Mutating a nanobody against a SWIM-type domain-containing protein

The target is a SWIM-type domain-containing protein: MNKDLDRIQSIVSEKRVKLHVFKPTQRKIWTVVGKGQEHWIDPDSNYCSCPGFYFGKLIGKTICYHLESAHLARHQNQVEEIVFSDDEFSDFLSGLIDDL

The starting nanobody, numbered sequentially rather than by an antibody scheme, is: QVQLVESGGGSVQAGGSLRLSCAASGNTSSIAVRGWFRQGPGKEREGVASIDLREDYAYYTDSVKGRFTISQDNAKNTIYLQMNSLKPEDTAMYFCAGLEVLGRRLGPRDGKLYWGRGTQVTVSS

In silico complex, binder last:
């Protein structure tokens, strides 16, 4: 049974891959809502802030299911875009970091 | 301090099964990922499987995918490695590891690995 694919498809269909766009500068921050936590990702450089991504490098893997979900969501145009003003960027970033 | 203790190793014929356990004690609340590594005779230590404890999501190397299953029992602070369809090349000392992730979510991150002493698995043809 491919439980990995089921979880990835659920993340995509539930719009848990999010692109935050800050205007007018057009700064972009990607996140994926995992199981109980939101993780910062960079799908272009294949980076995820989750501990599983970090440990995965130790066992020879360079991708986590959050990143796979982001790639699928982009391919299927299922990314939830959320628009902010640039004035909100500092507070947004602080909230993302402080969730650690 | 985190202490990891493996158990469940032993000898088995090819095609058989074994289940390894790794119990954790101490301040384990900061351990985010746990996993299994192995070292066979004359070989370097290699990763086998890992589980992200909070995501409850497992990763496997290609050589064991479909044969091995990693799982957790949160109440017992224990992870397991169910090893089915064992082959002689699976013969190794199996080590469990726990990763405490340090630093910020943004920017460079660091980690501290905790290791068990290992448990021997021997698969005879």
């Amino acid at each position: 049974m491919n439980k990995d694919l089921d979880r990835i498809q659920s993340i995509v269909s539930e719009k848990r891959v999010k692109l935050h766009v800050f205007k007018p500068t057009q700064r972009k921050i990607w996140t994926v809502v995992g199981k109980g936590q939101e993780h910062w990702i960079d799908p272009d450089s294949n980076y995820c802030s989750c501990p599983g991504f970090y440990f995965g490098k130790l066992i020879g893997k360079t991708i986590c299911y959050h990143l796979e979900s982001a790639h699928l969501a982009r391919h299927q145009n299922q990314v939830e875009e959320i628009v902010f003003s640039d004035d909100e960027f500092s507070d947004f970033l602080s909230g993302l970091i402080d969730d650690l | 301090q985190v202490q990891l203790v493996e158990s469940g190793g032993g000898s088995v014929q090819a095609g058989g099964s074994l289940r390894l356990s790794c119990a954790a004690s101490g301040n384990t609340s900061s351990i985010a990922v746990r996993g299994w590594f192995r070292q066979g005779p004359g070989k370097e230590r290699e990763g086998v499987a890992s589980i992200d404890l909070r995501e409850d999501y497992a990763y496997y190397t290609d050589s064991v995918k479909g044969r091995f299953t990693i799982s957790q029992d949160n109440a017992k602070n224990t992870i397991y490695l169910q090893m089915n369809s064992l082959k002689p090349e699976d013969t190794a000392m199996y080590f469990c590891a726990g990763l405490e992730v340090l630093g910020r979510r943004l920017g460079p991150r660091d980690g501290k690995l905790y290791w068990g002493r290992g448990t021997q698995v021997t698969v005879s043809s």

All structures and binding effects here are model predictions, and experiments might show otherwise.

If V33A is made in the binder's CDR1, does predicted binding suffer? No, it improves greatly. Alanine keeps valine's contacts with target P51 and F55, while binder S50 gains contact with target I59, and binder E55 with target G34 and K35. The smaller side chain may let the neighbouring CDR2 settle closer. V33A enters the parent sequence, the running best on which each trial builds.

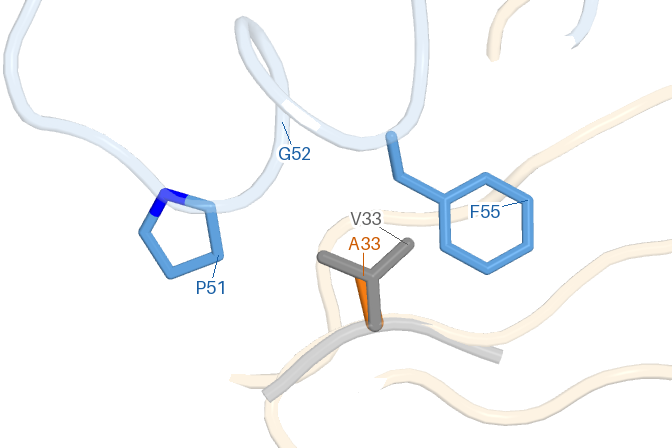
V33A, with the old side chain in gray, the new one in orange, and target P51, G52 and F55 in blue. Dashes in these pictures mark polar contacts in a single prediction; the text counts only contacts that most of the models share.

Does E55D in CDR2 favour or disfavour binding? It is predicted to disfavour binding strongly. The glutamate hydrogen-bonds to target H39, Y65, H66 and the backbone of K35, and its own backbone bonds to target R7. With aspartate, the binder cannot be placed reliably. Since the charge is unchanged, the likely problem is reach: aspartate is one methylene shorter.

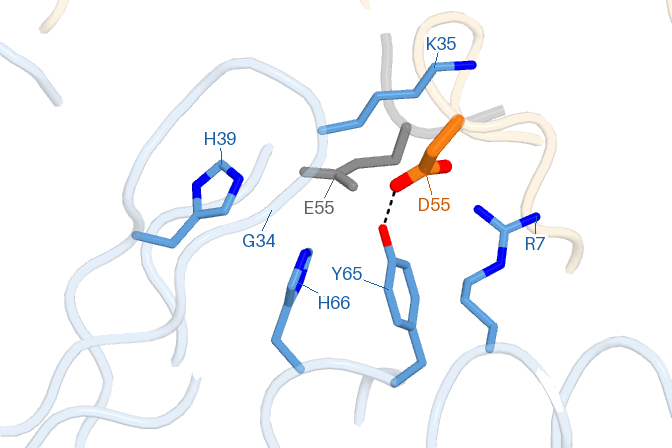
E55D with target R7, G34, K35, H39, Y65 and H66.

Does D56G/G107D/G111F improve predicted binding? No, it makes it much worse. In CDR2, D56 has a backbone hydrogen bond to target R7, which glycine only grazes. In CDR3, D107 finds no stable partner, although F111 gains contact with target Y54. Binder E55 also loses target G34. A more flexible CDR2 could be responsible, but this trial cannot separate the three mutations.

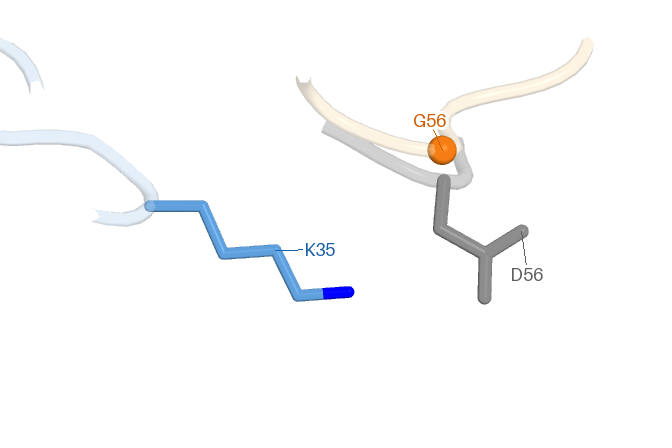
D56G with target K35.

With A33Y/Y57Q/Y59L, would the binder hold the target more firmly? No, it is expected to hold far less firmly. In the parent sequence, A33 sits against target P51 and F55, and Y57 against target D4, R7 and Y65. Binder Y59 rests on target C64 and hydrogen-bonds to the Y65 backbone. The mutant has no dependable modelled arrangement. Crowding at 33 and the loss of two CDR2 rings are both plausible causes.

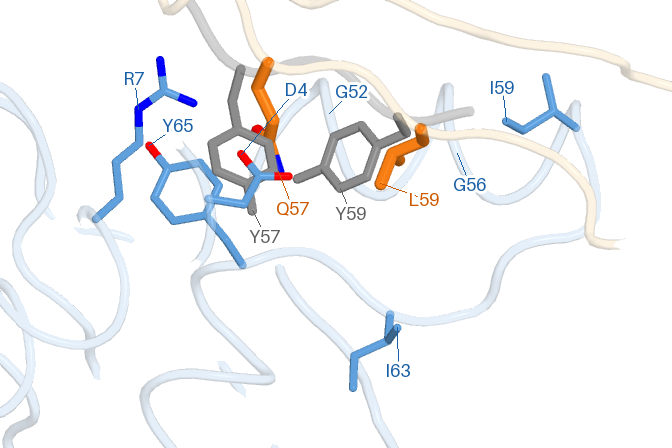
Y57Q/Y59L with target residues including D4, R7, I63 and Y65.

Could you say whether R105V/L106V/D110N in CDR3 is a favourable change? Yes, it is predicted to be favourable. Residue 106 trades contact with target W40 and a backbone hydrogen bond to Y47 for packing against target P51 and Y54, and binder R104 gains target I97. Position 105 only brushes the target before and after, and 110 has no lasting contact. The loop appears to repack, though this trial alone credits no single mutation. All three join the parent sequence.

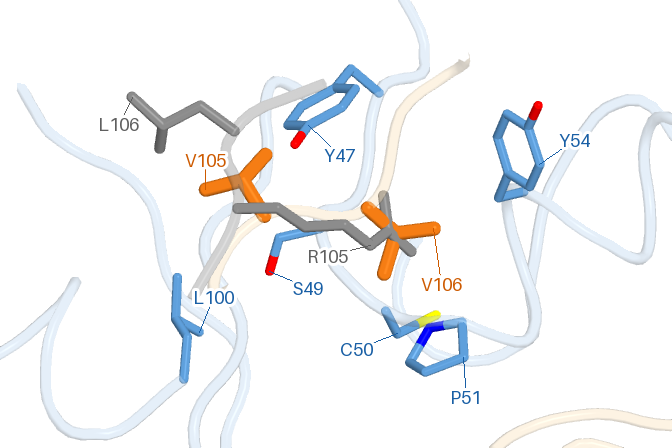
R105V/L106V, with the old binder laid onto the new pose, beside target Y47, S49, P51 and Y54.

If Y57R is made, does predicted binding suffer? Yes, severely. The tyrosine lies against target D4, R7 and Y65, whereas the arginine variant yields no trustworthy complex. Arginine could in principle pair with target D4, but it removes the ring and brings a positive charge near target R7, either of which may outweigh that attraction.

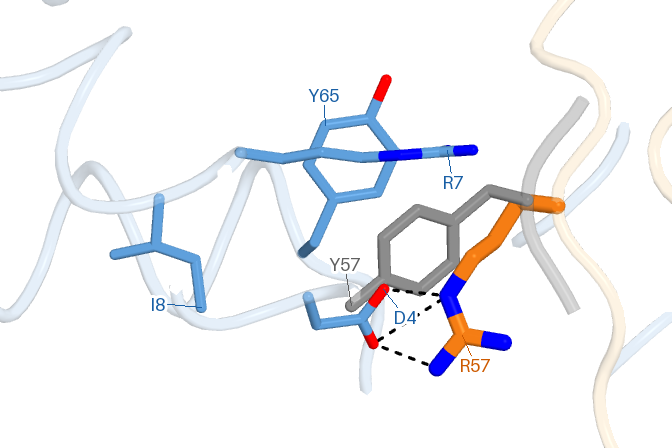
Y57R with target D4, R7, I8 and Y65.

Is G98Y in CDR3 expected to favour or disfavour binding? It disfavours it heavily. Glycine only skims target F55, and tyrosine makes no consistent contact. Binder A33 loses target P51, which binder D52 and R54 now touch. The added bulk probably disturbs the neighbouring loops while offering the target nothing itself.

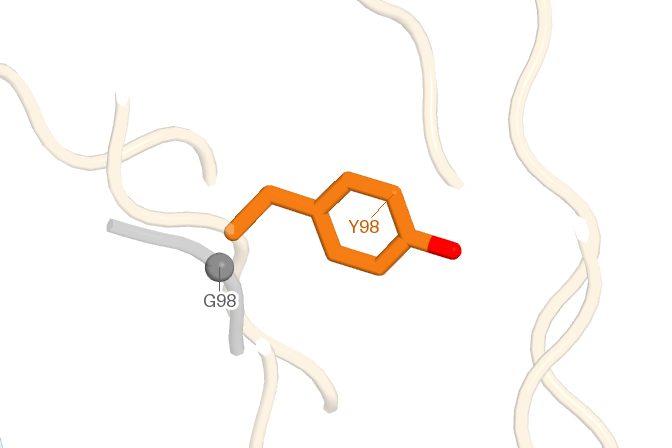
G98Y, with no target residue close enough to be drawn.

Does V106L improve modelled binding? No, it makes binding worse. The restored leucine leaves target P51 and Y54 for target W40, I97 and L100. Both patches offer nonpolar surface, but the shorter, branched valine seems to seat the loop better. This reversal isolates position 106 and suggests that valine contributes to the earlier gain from three mutations.

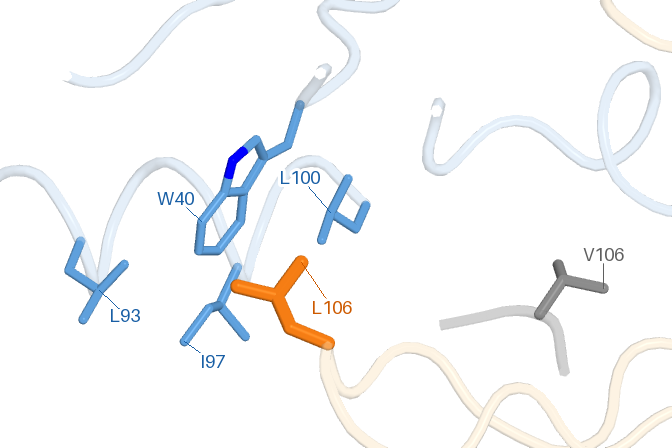
V106L, with the old binder laid onto the new pose, beside target W40, L93, I97 and L100.

With G111A in CDR3, would the binder grip more firmly? Yes, the prediction is a firmer grip. Glycine has no persistent contact, while alanine touches target Y54. Binder V105 gains target I97, and binder V106 gains target C50 and a backbone-to-backbone hydrogen bond with target S49. The methyl group may both cover the ring and steady the loop. G111A is carried into the parent sequence.

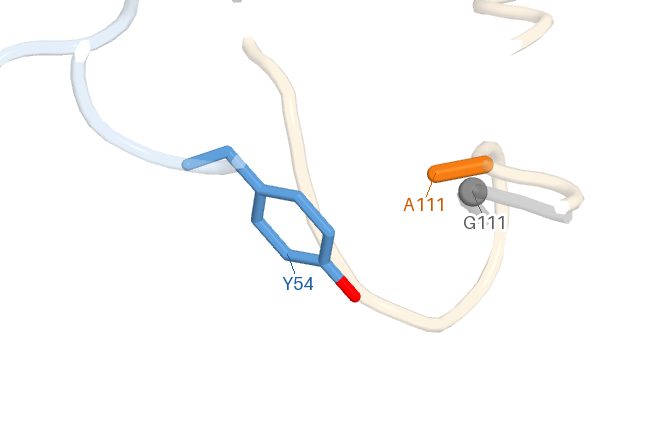
G111A with target Y54.

Would you call D52E in CDR2 favourable for binding? No, it is computed to be very unfavourable. Aspartate hydrogen-bonds to the backbone of target G52. Glutamate touches target P51 and G52 but lacks that bond. Binder A33 also loses target P51, and binder E55 its bond to the target K35 backbone. The extra methylene apparently overshoots a closely spaced site.

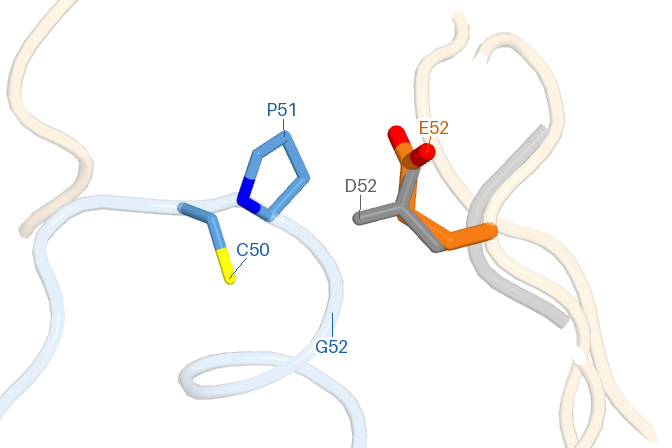
D52E with target C50, P51 and G52.

If G35V/E55Q/Y57S is made, is binding expected to suffer? Yes, greatly. Binder G35 hardly meets target F55, but E55 supplies the hydrogen bonds to target H39, Y65 and H66, and Y57 covers target D4, R7 and Y65. No reliable placement emerges for the mutant. Losing the charge at 55 or the ring at 57 could explain this, as could added bulk at 35.

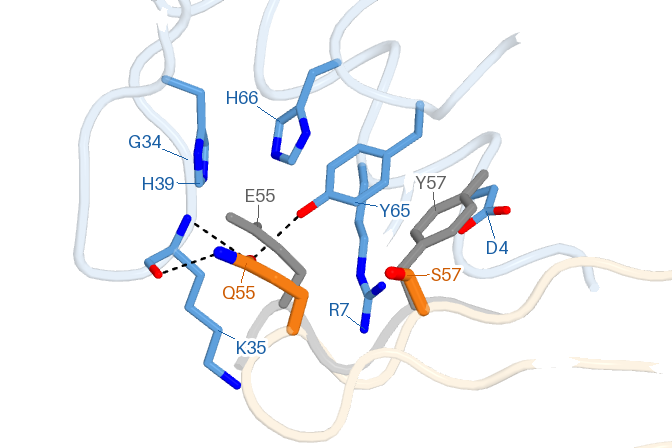
E55Q/Y57S with target residues including D4, R7, H39, Y65 and H66.

Does R54G in CDR2 favour or disfavour binding? It does neither, as predicted binding stays about the same. Arginine makes only glancing contact with target K35 and Q37, and glycine with K35 alone, so this side chain seems to contribute little. The parent sequence keeps R54.

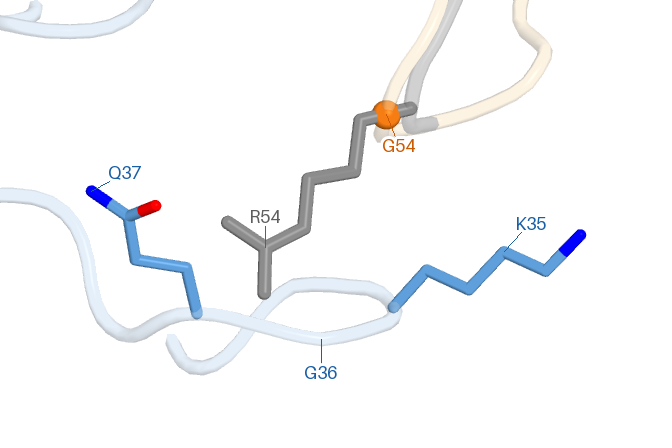
R54G with target K35, G36 and Q37.

Does Y59K improve predicted binding? No, it makes it far worse. Lysine keeps contact with target C64 and reaches target K61, but exchanges tyrosine's hydrogen bond to the target Y65 backbone for bonds to the G52 and I63 backbones. Even a salt bridge gained between binder D62 and target K61 does not compensate. The ring and its well-placed hydroxyl probably matter more than these polar contacts.

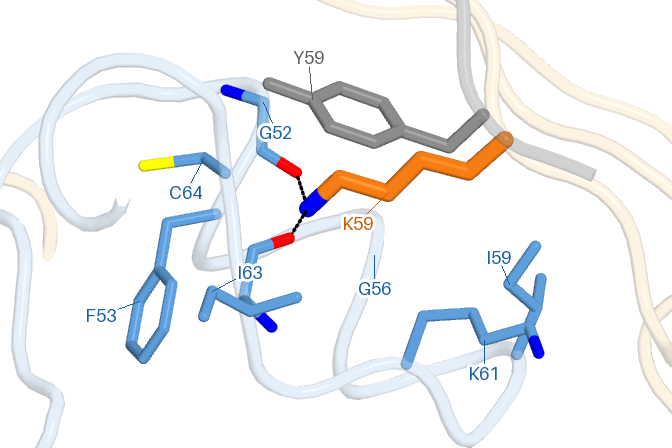
Y59K with target residues including G52, K61, I63 and C64.

With L99Y/G103E/R104Y in CDR3, would the binder hold on more firmly? No, its modelled hold is much weaker. Position 99 still meets target Y54 and F55, while E103 has no stable contact where glycine brushes target D98 and D99. Residue 104 gives up target D98 and a hydrogen bond to the G95 backbone for target P51, which binder A33 loses. Making the loop more negative beside acidic target residues may hurt, but no mutation is isolated.

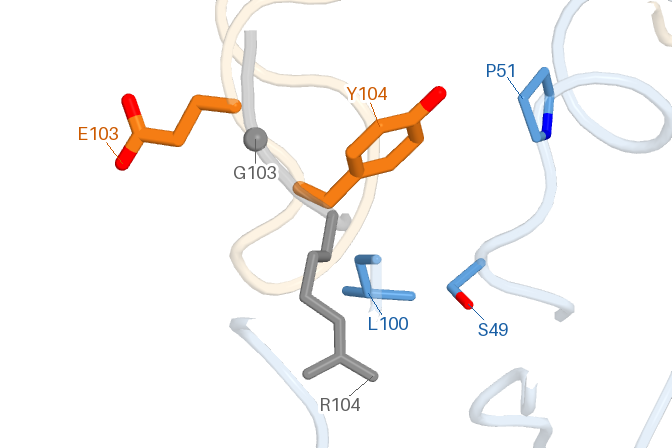
G103E/R104Y, with the old binder laid onto the new pose, beside target S49, P51 and L100.

Could you say whether A33S/S50P/L99F is a favourable change? It is predicted to be highly unfavourable. All three original residues touch target F55, with A33 also on target P51, S50 on I59 and L99 on Y54. The mutant's placement is too uncertain for contacts to explain the result. Proline might distort the strand at 50, or the other mutations might spoil the fit around target F55.

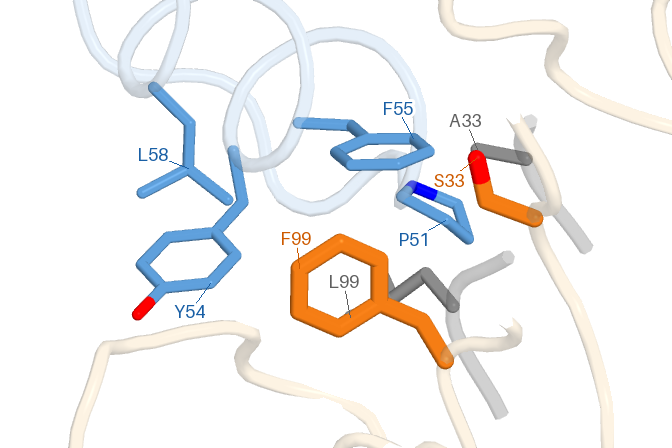
A33S/L99F with target P51, Y54, F55 and L58.

If Y59E is made, does predicted binding suffer? Yes, it does. Glutamate touches target K61 but gives up target C64 and the bond to the Y65 backbone, and it lies near the like charge of target E68. Binder Y57 also loses target R7. Repulsion may contribute, but since lysine also fares poorly here, losing tyrosine is the likelier common cause.

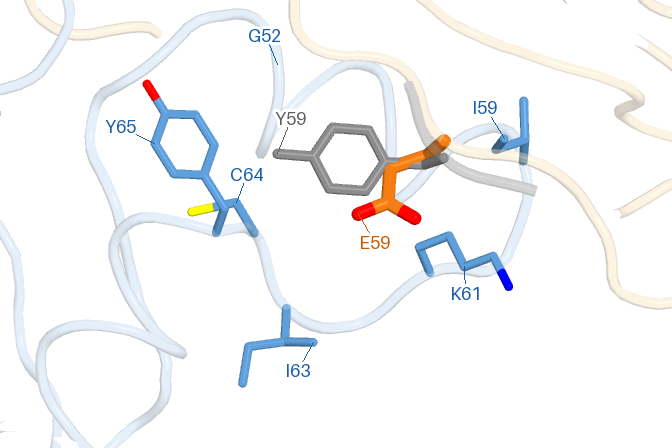
Y59E with target residues including K61, C64 and Y65.

The best design overall carries V33A/R105V/L106V/D110N/G111A and is predicted to bind far better than the start, with a confidently modelled interface: QVQLVESGGGSVQAGGSLRLSCAASGNTSSIAARGWFRQGPGKEREGVASIDLREDYAYYTDSVKGRFTISQDNAKNTIYLQMNSLKPEDTAMYFCAGLEVLGRVVGPRNAKLYWGRGTQVTVSS

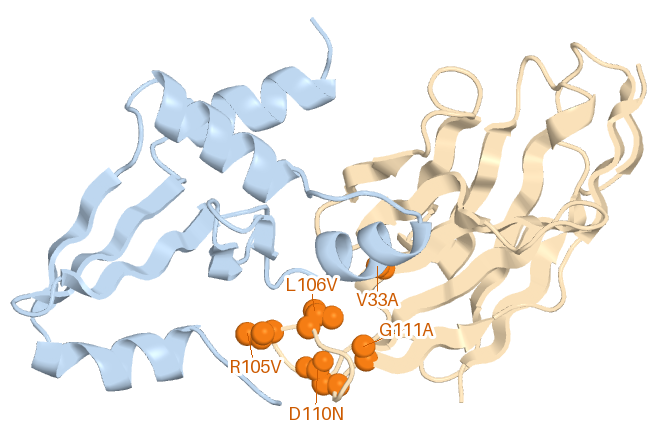
The final complex, with the target in pale blue, the binder in pale orange and the side chains that differ from the start as orange spheres.

The predictions favour a binder that fits closely around target P51, Y54 and F55 with compact nonpolar side chains: alanine at 33, valine at 106 and alanine at 111. Binder A32, F37, S50, A97, L99 and L113 complete that surface, and V105 meets target W40 and I97, although none of these is tested alone. In CDR2, the predictions favour acids of the original lengths, with D52 for the target G52 backbone and E55 for target H39, Y65 and H66. They also favour tyrosines at 57 and 59, beside target R7, C64 and Y65, while the side chain at 54 appears dispensable. They argue against swapping aspartate and glutamate at 52 or 55, replacing either tyrosine with a charged residue, adding a bulky ring at 98, or returning to leucine at 106.